Student: The target is a flavodoxin-like domain-containing protein from Bacteroidota, and the binder is a 71-residue minibinder.
Target sequence: MRTTIFYASKYGTTQSIAQEIGELISTHDQVTLVDVSDCKQDCTQYFGKAERYVVGTSVYAGKPHKPMQKFCDTYGAALTGKPLHLFACGIEIRPEGQQQEMEAAFPEHLRSSASQVAFLGGALQWKKMNFMERMILAKITGRKGDQDLVSHRNIRKFAEALAAGQ
Starting binder sequence: GLEEILEELEEIYDNIDDQIALYNIRTARNGPEPKDEEDRFLLKAYIIQKPIVKKLGKIIKELEKIIKELN
Every structure and every effect on binding discussed here comes from a structure prediction model, and none of it is a laboratory measurement.

Student: The first mutant is A21S/E38D. In the parent, Ala21 on the binder's first helix rests against the target's Ala61, and Glu38 on the second helix forms a salt bridge with the target's Lys139. In terms of predicted binding, is this an improvement or a regression?

Tutor: Neither; it is predicted to perform on par, so the parent stays as it is. Ser21 still touches Ala61. Asp38 gives up the salt bridge and rests on the target's Met135 instead. Asp is one carbon shorter than Glu, which may be why it no longer pairs with Lys139, and the model treats that loss as affordable here.

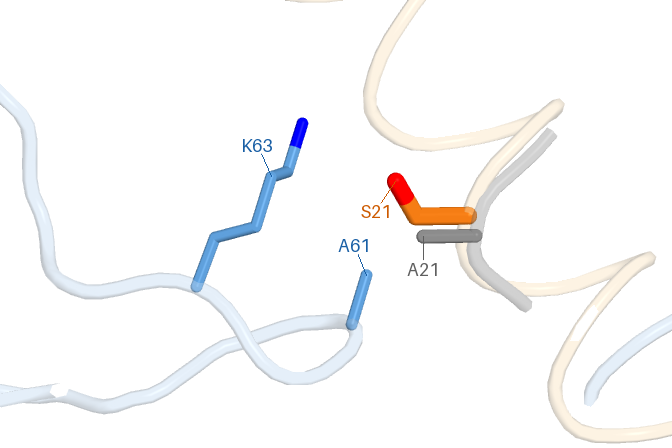
Close-up of A21S, with the old side chain in gray, the new one in orange and the target's Ala61 and Lys63 in blue. In every panel, a dashed line is a polar contact in that particular model; the description keeps to bonds found in a majority of the models.

Student: Next is E10K/A21D/R26F, all on helix 1. Glu10 pairs with the target's Lys70, Ala21 touches Ala61, and Arg26 lies against Ile140. Is this predicted to be a favourable change for binding?

Tutor: Unfavourable: the prediction is worse binding, and the parent is kept. There are gains, since Asp21 forms a salt bridge with the target's Lys66 and Phe26 covers Lys139 and Ile140. But Lys10 has no steady partner, the binder's Asp17 switches from Lys63 to Lys66, and Asp18 and Leu22 both leave Tyr60. A likely contributor is E10K, which puts a positive charge where the target already has one, though the three edits can't be separated.

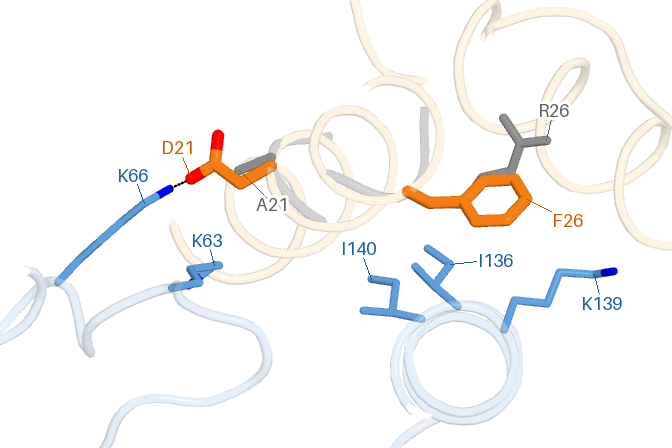
Close-up of R26F and A21D, with the old binder laid onto the new pose, beside the target's Lys63, Lys66, Ile136, Lys139 and Ile140.

Student: Then E7Y/L22I/L42K. Glu7 only grazes the target's Lys40 and Gln41. Leu22, in the middle of helix 1, is buried among Tyr60, Ala61, Glu133, Ile136, Leu137 and Ile140. Leu42 on helix 2 sits on Met135 and Ile136. Would swapping the parent for this mutant improve the design?

Tutor: No, it is a large predicted setback, and the parent stays. The model can no longer place the binder with confidence, so there are no new contacts to read. L42K is a plausible culprit, because it puts a charged side chain on a greasy patch, but L22I alters the most buried contact at the same time.

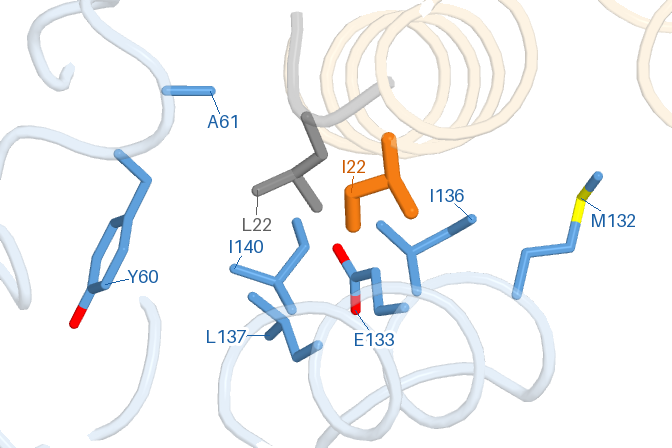
Close-up of L22I beside the target's Tyr60, Ala61, Met132, Glu133, Ile136, Leu137 and Ile140.

Student: Claim: D18I/L42Q is predicted to be a better binder than the parent. Asp18 on helix 1 forms salt bridges with the target's Lys10 and Lys63 and touches Tyr60, although it also lies near the like-charged Glu133. Leu42 is still on Met135 and Ile136. Agree or disagree?

Tutor: Disagree; it is predicted to bind far worse, and the parent is unchanged. Again no reliable pose comes out. Ile18 would be relieved of Glu133, but it can't pair with two lysines, and that probably costs more. Gln42 also brings a polar group to a greasy spot, so the blame may be shared.

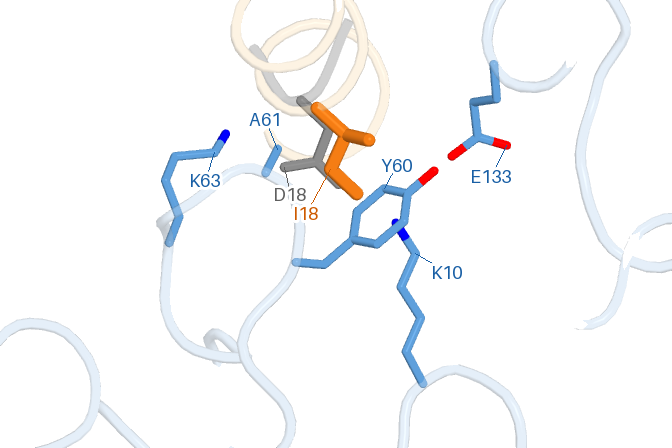
Close-up of D18I, laid onto the earlier design's pose, beside the target's Lys10, Tyr60, Ala61, Lys63 and Glu133.

Student: Is the binder predicted to bind better with D14E/D18Y/Y23W? Asp14 forms a salt bridge with the target's Lys66, Asp18 holds Lys10 and Lys63, and Tyr23 makes only slight contact with Ile136. All three are on helix 1.

Tutor: No, much worse by prediction, and the parent carries on. The modelled complex loses its definition. D14E keeps its negative charge, whereas D18Y gives one up in front of two lysines, so D18Y is the likelier problem. That remains an inference from a triple mutant.

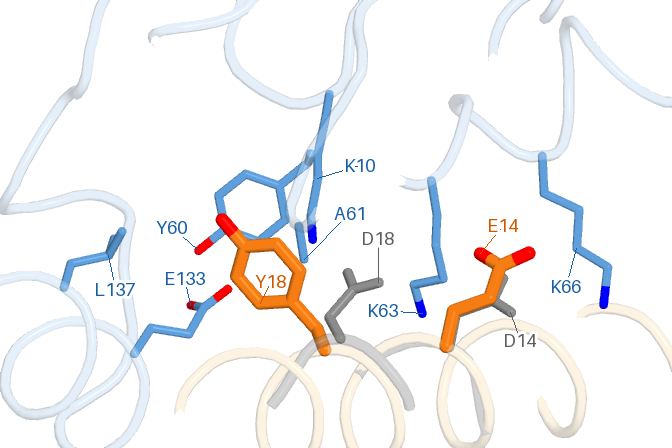
Close-up of D18Y and D14E, laid onto the earlier design's pose, beside the target's Lys10, Tyr60, Ala61, Lys63, Lys66, Glu133 and Leu137.

Student: Now I25S/D39Y/L42I. Ile25 on helix 1 touches the target's Ala61 and Ile140, Asp39 on helix 2 pairs with Lys139, and Leu42 covers Met135 and Ile136. By prediction, is this an improvement or a regression over the parent?

Tutor: A regression, and a large one in the prediction, so the parent holds. The binder's position becomes uncertain. I25S swaps a greasy side chain for a small polar one, and D39Y removes a charge that faces a lysine. Either could hurt, and nothing here tells them apart.

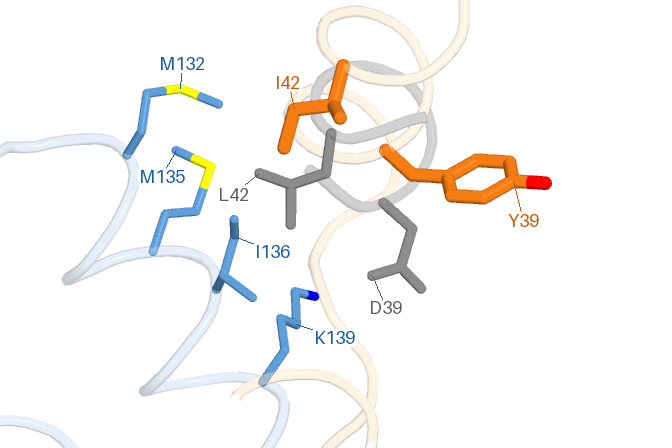
Close-up of L42I and D39Y, laid onto the earlier design's pose, beside the target's Met132, Met135, Ile136 and Lys139.

Student: Is E10S/R29K/D36A predicted to be favourable? Glu10 pairs with the target's Lys70. Arg29, near the end of helix 1, lies on Ile140 but close to the like-charged Arg94. Asp36, in the loop between the helices, pairs with Lys139.

Tutor: Unfavourable, with a large predicted loss of binding, and the parent stays. The model finds no trustworthy arrangement. The mutant gives up two acids that face lysines, which probably matters more than R29K, where the positive charge is kept.

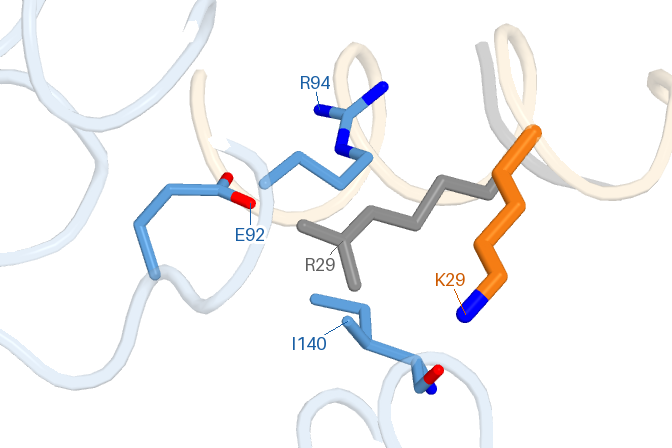
Close-up of R29K, laid onto the earlier design's pose, beside the target's Glu92, Arg94 and Ile140.

Student: Would L22M/L42I improve on the parent? Leu22 is buried against the target residues from Tyr60 to Ile140, and Leu42 sits on Met135 and Ile136. Both replacements are still greasy.

Tutor: No, it is a big step back in the prediction, and the parent remains. No dependable pose survives, so the contacts can't explain why. Since polarity hardly changes, the fit of the side chains may be what matters.

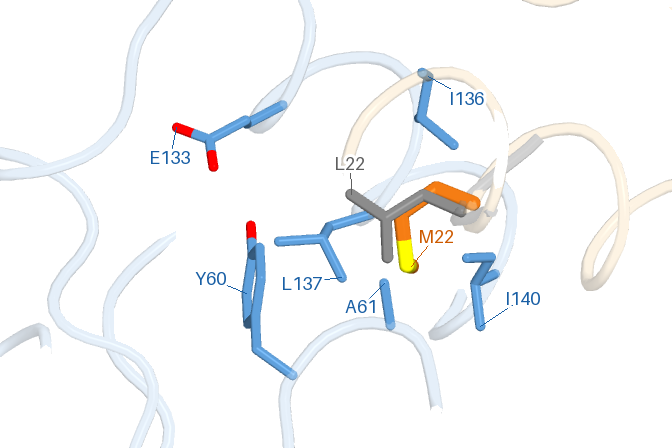
Close-up of L22M, laid onto the earlier design's pose, beside the target's Tyr60, Ala61, Glu133, Ile136, Leu137 and Ile140.

Student: Claim: Q19L/A21S is predicted to bind better than the parent. Gln19 on helix 1 lies on the target's Met132, and Ala21 on Ala61. Agree or disagree?

Tutor: Agree; the prediction is better binding, and both edits carry forward into a new parent. Leu19 keeps Met132 and adds Glu133, while Ser21 still touches Ala61. A greasy leucine probably suits Met132 better than a polar glutamine. A21S was also in the mutant with E38D that came out level, which hints that Q19L brings the gain without proving it.

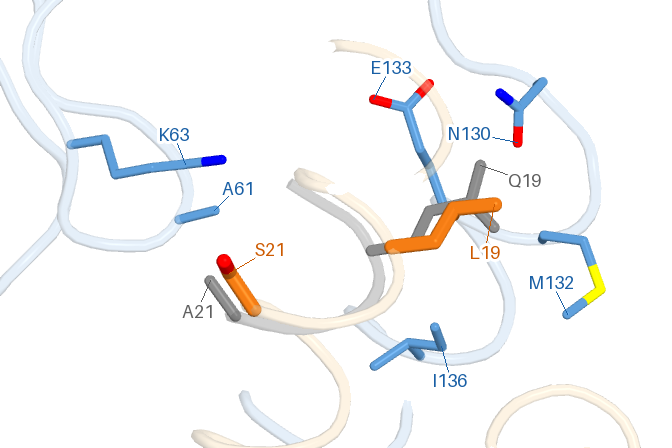
Close-up of Q19L and A21S beside the target's Ala61, Lys63, Asn130, Met132, Glu133 and Ile136.

Student: From this new parent, is D17E/F41I predicted to help? Asp17 on helix 1 forms a salt bridge with the target's Lys63. Phe41 on helix 2 now covers Phe131, Met132 and Met135.

Tutor: No, binding is predicted to be far worse, and the parent is kept. Glu17 holds on to Lys63, but Ile41 reaches only Met135. Elsewhere Asp18 leaves Tyr60, and Ser21 and Leu22 leave Ala61. Ile is smaller than Phe and has no ring, which probably explains the lost cover at position 41, though D17E may add to the damage.

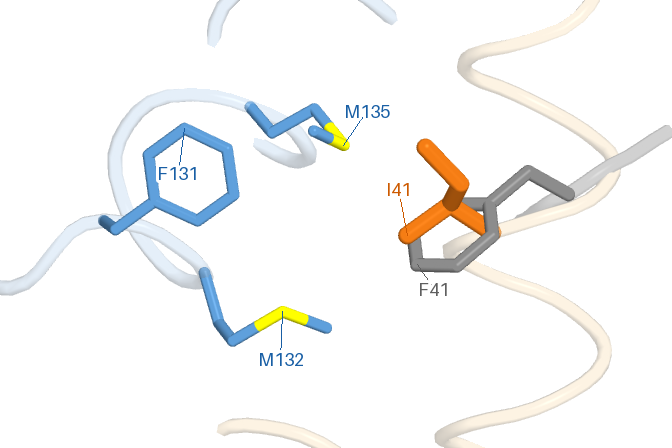
Close-up of F41I beside the target's Phe131, Met132 and Met135.

Student: L22M/R29V/Q49A next. Leu22 is in its usual buried spot. Arg29 now has a salt bridge with the target's Glu92 as well as its contact with Ile140, still close to Arg94. Gln49 on helix 2 just brushes Met132. Is the prediction an improvement or a regression?

Tutor: A regression, again a large predicted one, and the parent stands. The pose can't be trusted, so no new contacts can be listed. Val29 has no charge to offer Glu92, a likely part of the loss, but L22M is here too.

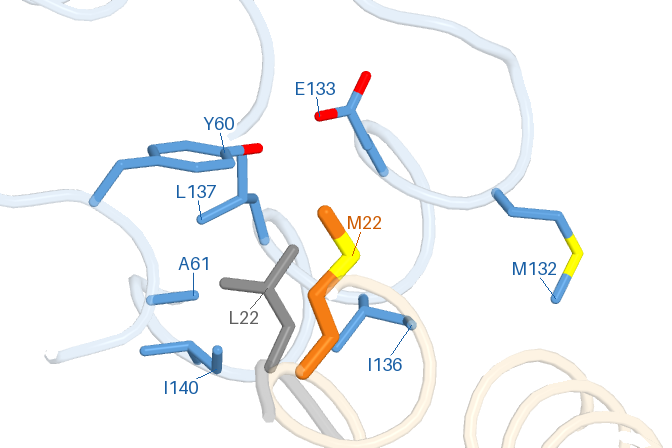
Close-up of L22M, laid onto the earlier design's pose, beside the target's Tyr60, Ala61, Met132, Glu133, Ile136, Leu137 and Ile140.

Student: Is E10Q/L22A/E38L predicted to be favourable? Glu10 pairs with the target's Lys70, Leu22 is buried as before, and Glu38 pairs with Lys139 while also touching Met135.

Tutor: No, unfavourable by a wide predicted margin, and the parent doesn't change. The binder has no settled place in the model. Ala22 is much smaller than leucine and would probably leave its site underfilled, while the other two edits each remove an acid facing a lysine.

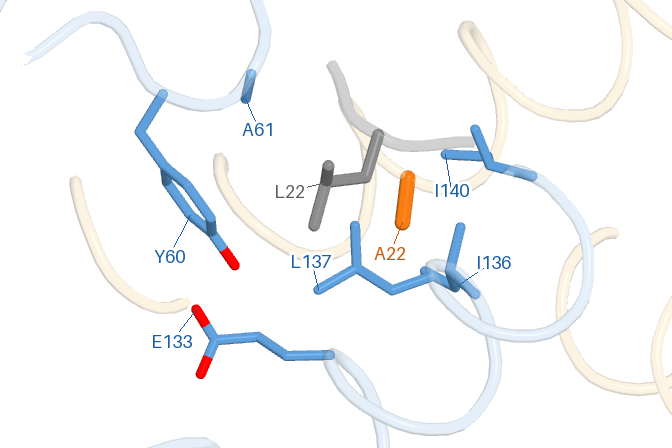
Close-up of L22A, laid onto the earlier design's pose, beside the target's Tyr60, Ala61, Glu133, Ile136, Leu137 and Ile140.

Student: Would L19I/S21N/N30K be a step up in the prediction? All three are on helix 1. Leu19 touches the target's Met132 and Glu133, Ser21 touches Ala61, and the side chain of Asn30 hydrogen-bonds to the backbone of Lys139.

Tutor: No, it is a severe setback in the prediction, and the parent stays. Yet most contacts survive: Ile19 keeps Met132 but not Glu133, Asn21 adds Lys63 to Ala61, and Lys30 keeps its hydrogen bond and adds Ile140. Leu22 loses Ile140. These changes look too small to account for so large a drop.

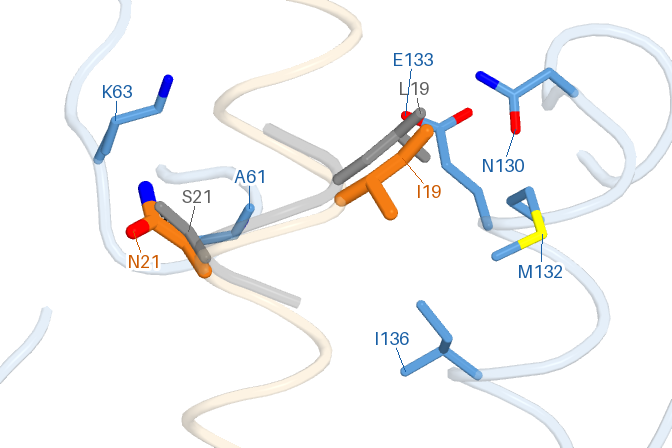
Close-up of L19I and S21N beside the target's Ala61, Lys63, Asn130, Met132, Glu133 and Ile136.

Student: Claim: D18N/L22I is predicted to be the better binder. Asp18 pairs with the target's Lys10 and Lys63, and Leu22 keeps its buried place. Agree?

Tutor: Disagree; the prediction is far weaker binding, and the parent is retained. No firm pose is left to inspect. Asn is close to Asp in size but carries no charge, so the lost pairing with the lysines is a reasonable suspect, alongside L22I.

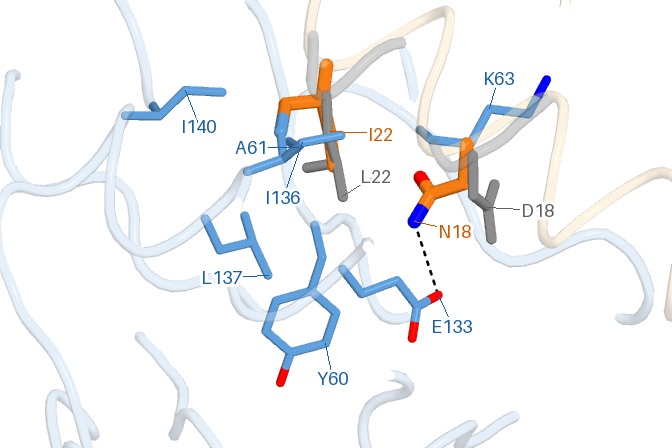
Close-up of L22I and D18N beside the target's Tyr60, Ala61, Lys63, Glu133, Ile136, Leu137 and Ile140.

Student: Is E10Q/D17E predicted to bind better? Glu10 pairs with the target's Lys70, and Asp17 with Lys63.

Tutor: No, much worse in the prediction, so the parent goes on unchanged. Gln10 hardly meets Lys70, and Glu17 pairs with Lys66 instead of Lys63. Asp14 then loses its own salt bridge to Lys66, Asp18 trades Tyr60 for Lys63, and Ser21 leaves Ala61, while Arg29 picks that residue up. The neutral Gln10 can't form a salt bridge, which probably accounts for part of the loss.

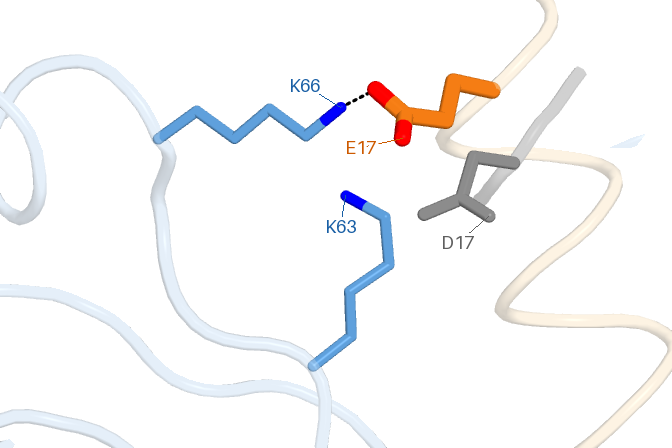
Close-up of D17E beside the target's Lys63 and Lys66.

Student: And R26M/N30Q/V53K? Arg26 lies on the target's Ile140, Asn30 hydrogen-bonds to the backbone of Lys139, and Val53, on helix 2, has no steady contact. Is the prediction an improvement or a regression?

Tutor: An improvement, by prediction, and all three edits join the parent. Met26 covers Ile136, Lys139 and Ile140. Gln30 loses the hydrogen bond and barely meets Lys139, and Lys53 still touches nothing steadily. Elsewhere Glu7 gains a salt bridge with Lys40, and Leu42 adds Lys139, while Leu22 lets go of Glu133. The greasy, uncharged Met26 probably suits the isoleucines better than arginine does, though the edits weren't separated.

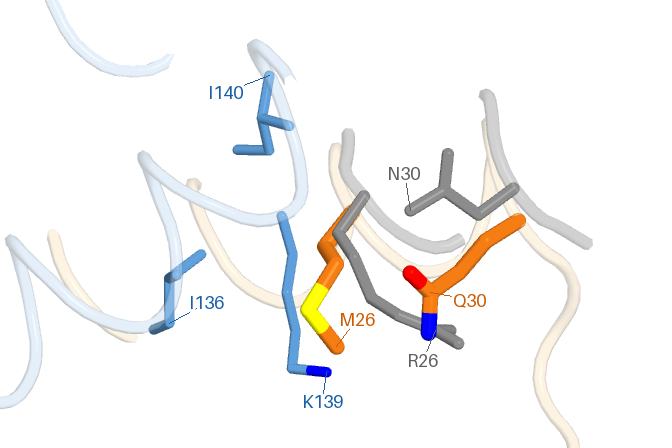
Close-up of R26M and N30Q beside the target's Ile136, Lys139 and Ile140.

Student: Which design is best overall in the predictions?

Tutor: This latest parent, which carries Q19L/A21S/R26M/N30Q/V53K and is predicted to bind far better than the starting design.
Best binder sequence: GLEEILEELEEIYDNIDDLISLYNIMTARQGPEPKDEEDRFLLKAYIIQKPIKKKLGKIIKELEKIIKELN

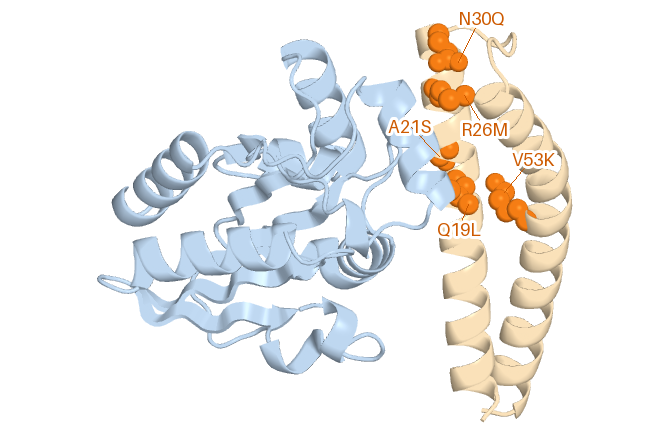
The whole final complex, with the target in pale blue, the binder in pale orange and the side chains that differ from the start shown as orange spheres.

Student: So what does this target want from a binder?

Tutor: The predictions favor two things together: acids facing the target's lysines, and well-fitted greasy side chains between them.

The acids are Glu10 for Lys70, Asp14 for Lys66, Asp17 for Lys63, Asp18 for Lys10 and Lys63, and Asp36, Glu38 and Asp39 for Lys139. Every mutant that neutralizes or reverses one of these is predicted to be worse, usually far worse, though always with other edits present. Keeping the charge isn't always enough, since both mutants with D17E do badly, again in company. Position 38 looks more forgiving, as E38D appears in a mutant that comes out level.

The greasy positions are Leu19, Leu22, Ile25 and Met26 on helix 1, and Phe41 and Leu42 on helix 2. Leu22 and Leu42 look the least replaceable: Ile, Met and Ala at 22, and Ile, Gln and Lys at 42, appear only in mutants with large predicted losses. Position 41 seems to want a broad aromatic ring over Phe131, Met132 and Met135. Leucine at 19 and methionine at 26 both arrive in mutants predicted to improve binding.

Ser21 is tolerated beside Ala61, and Arg29 is best left alone, since it can pair with Glu92 and neither Lys nor Val appears there in a mutant predicted to improve. What to avoid, then, is positive charge near the lysines, polar or charged groups on the greasy patch, and casual reshaping of Leu22 or Leu42. Because almost every lesson comes from combined edits, single changes would be the way to test each one.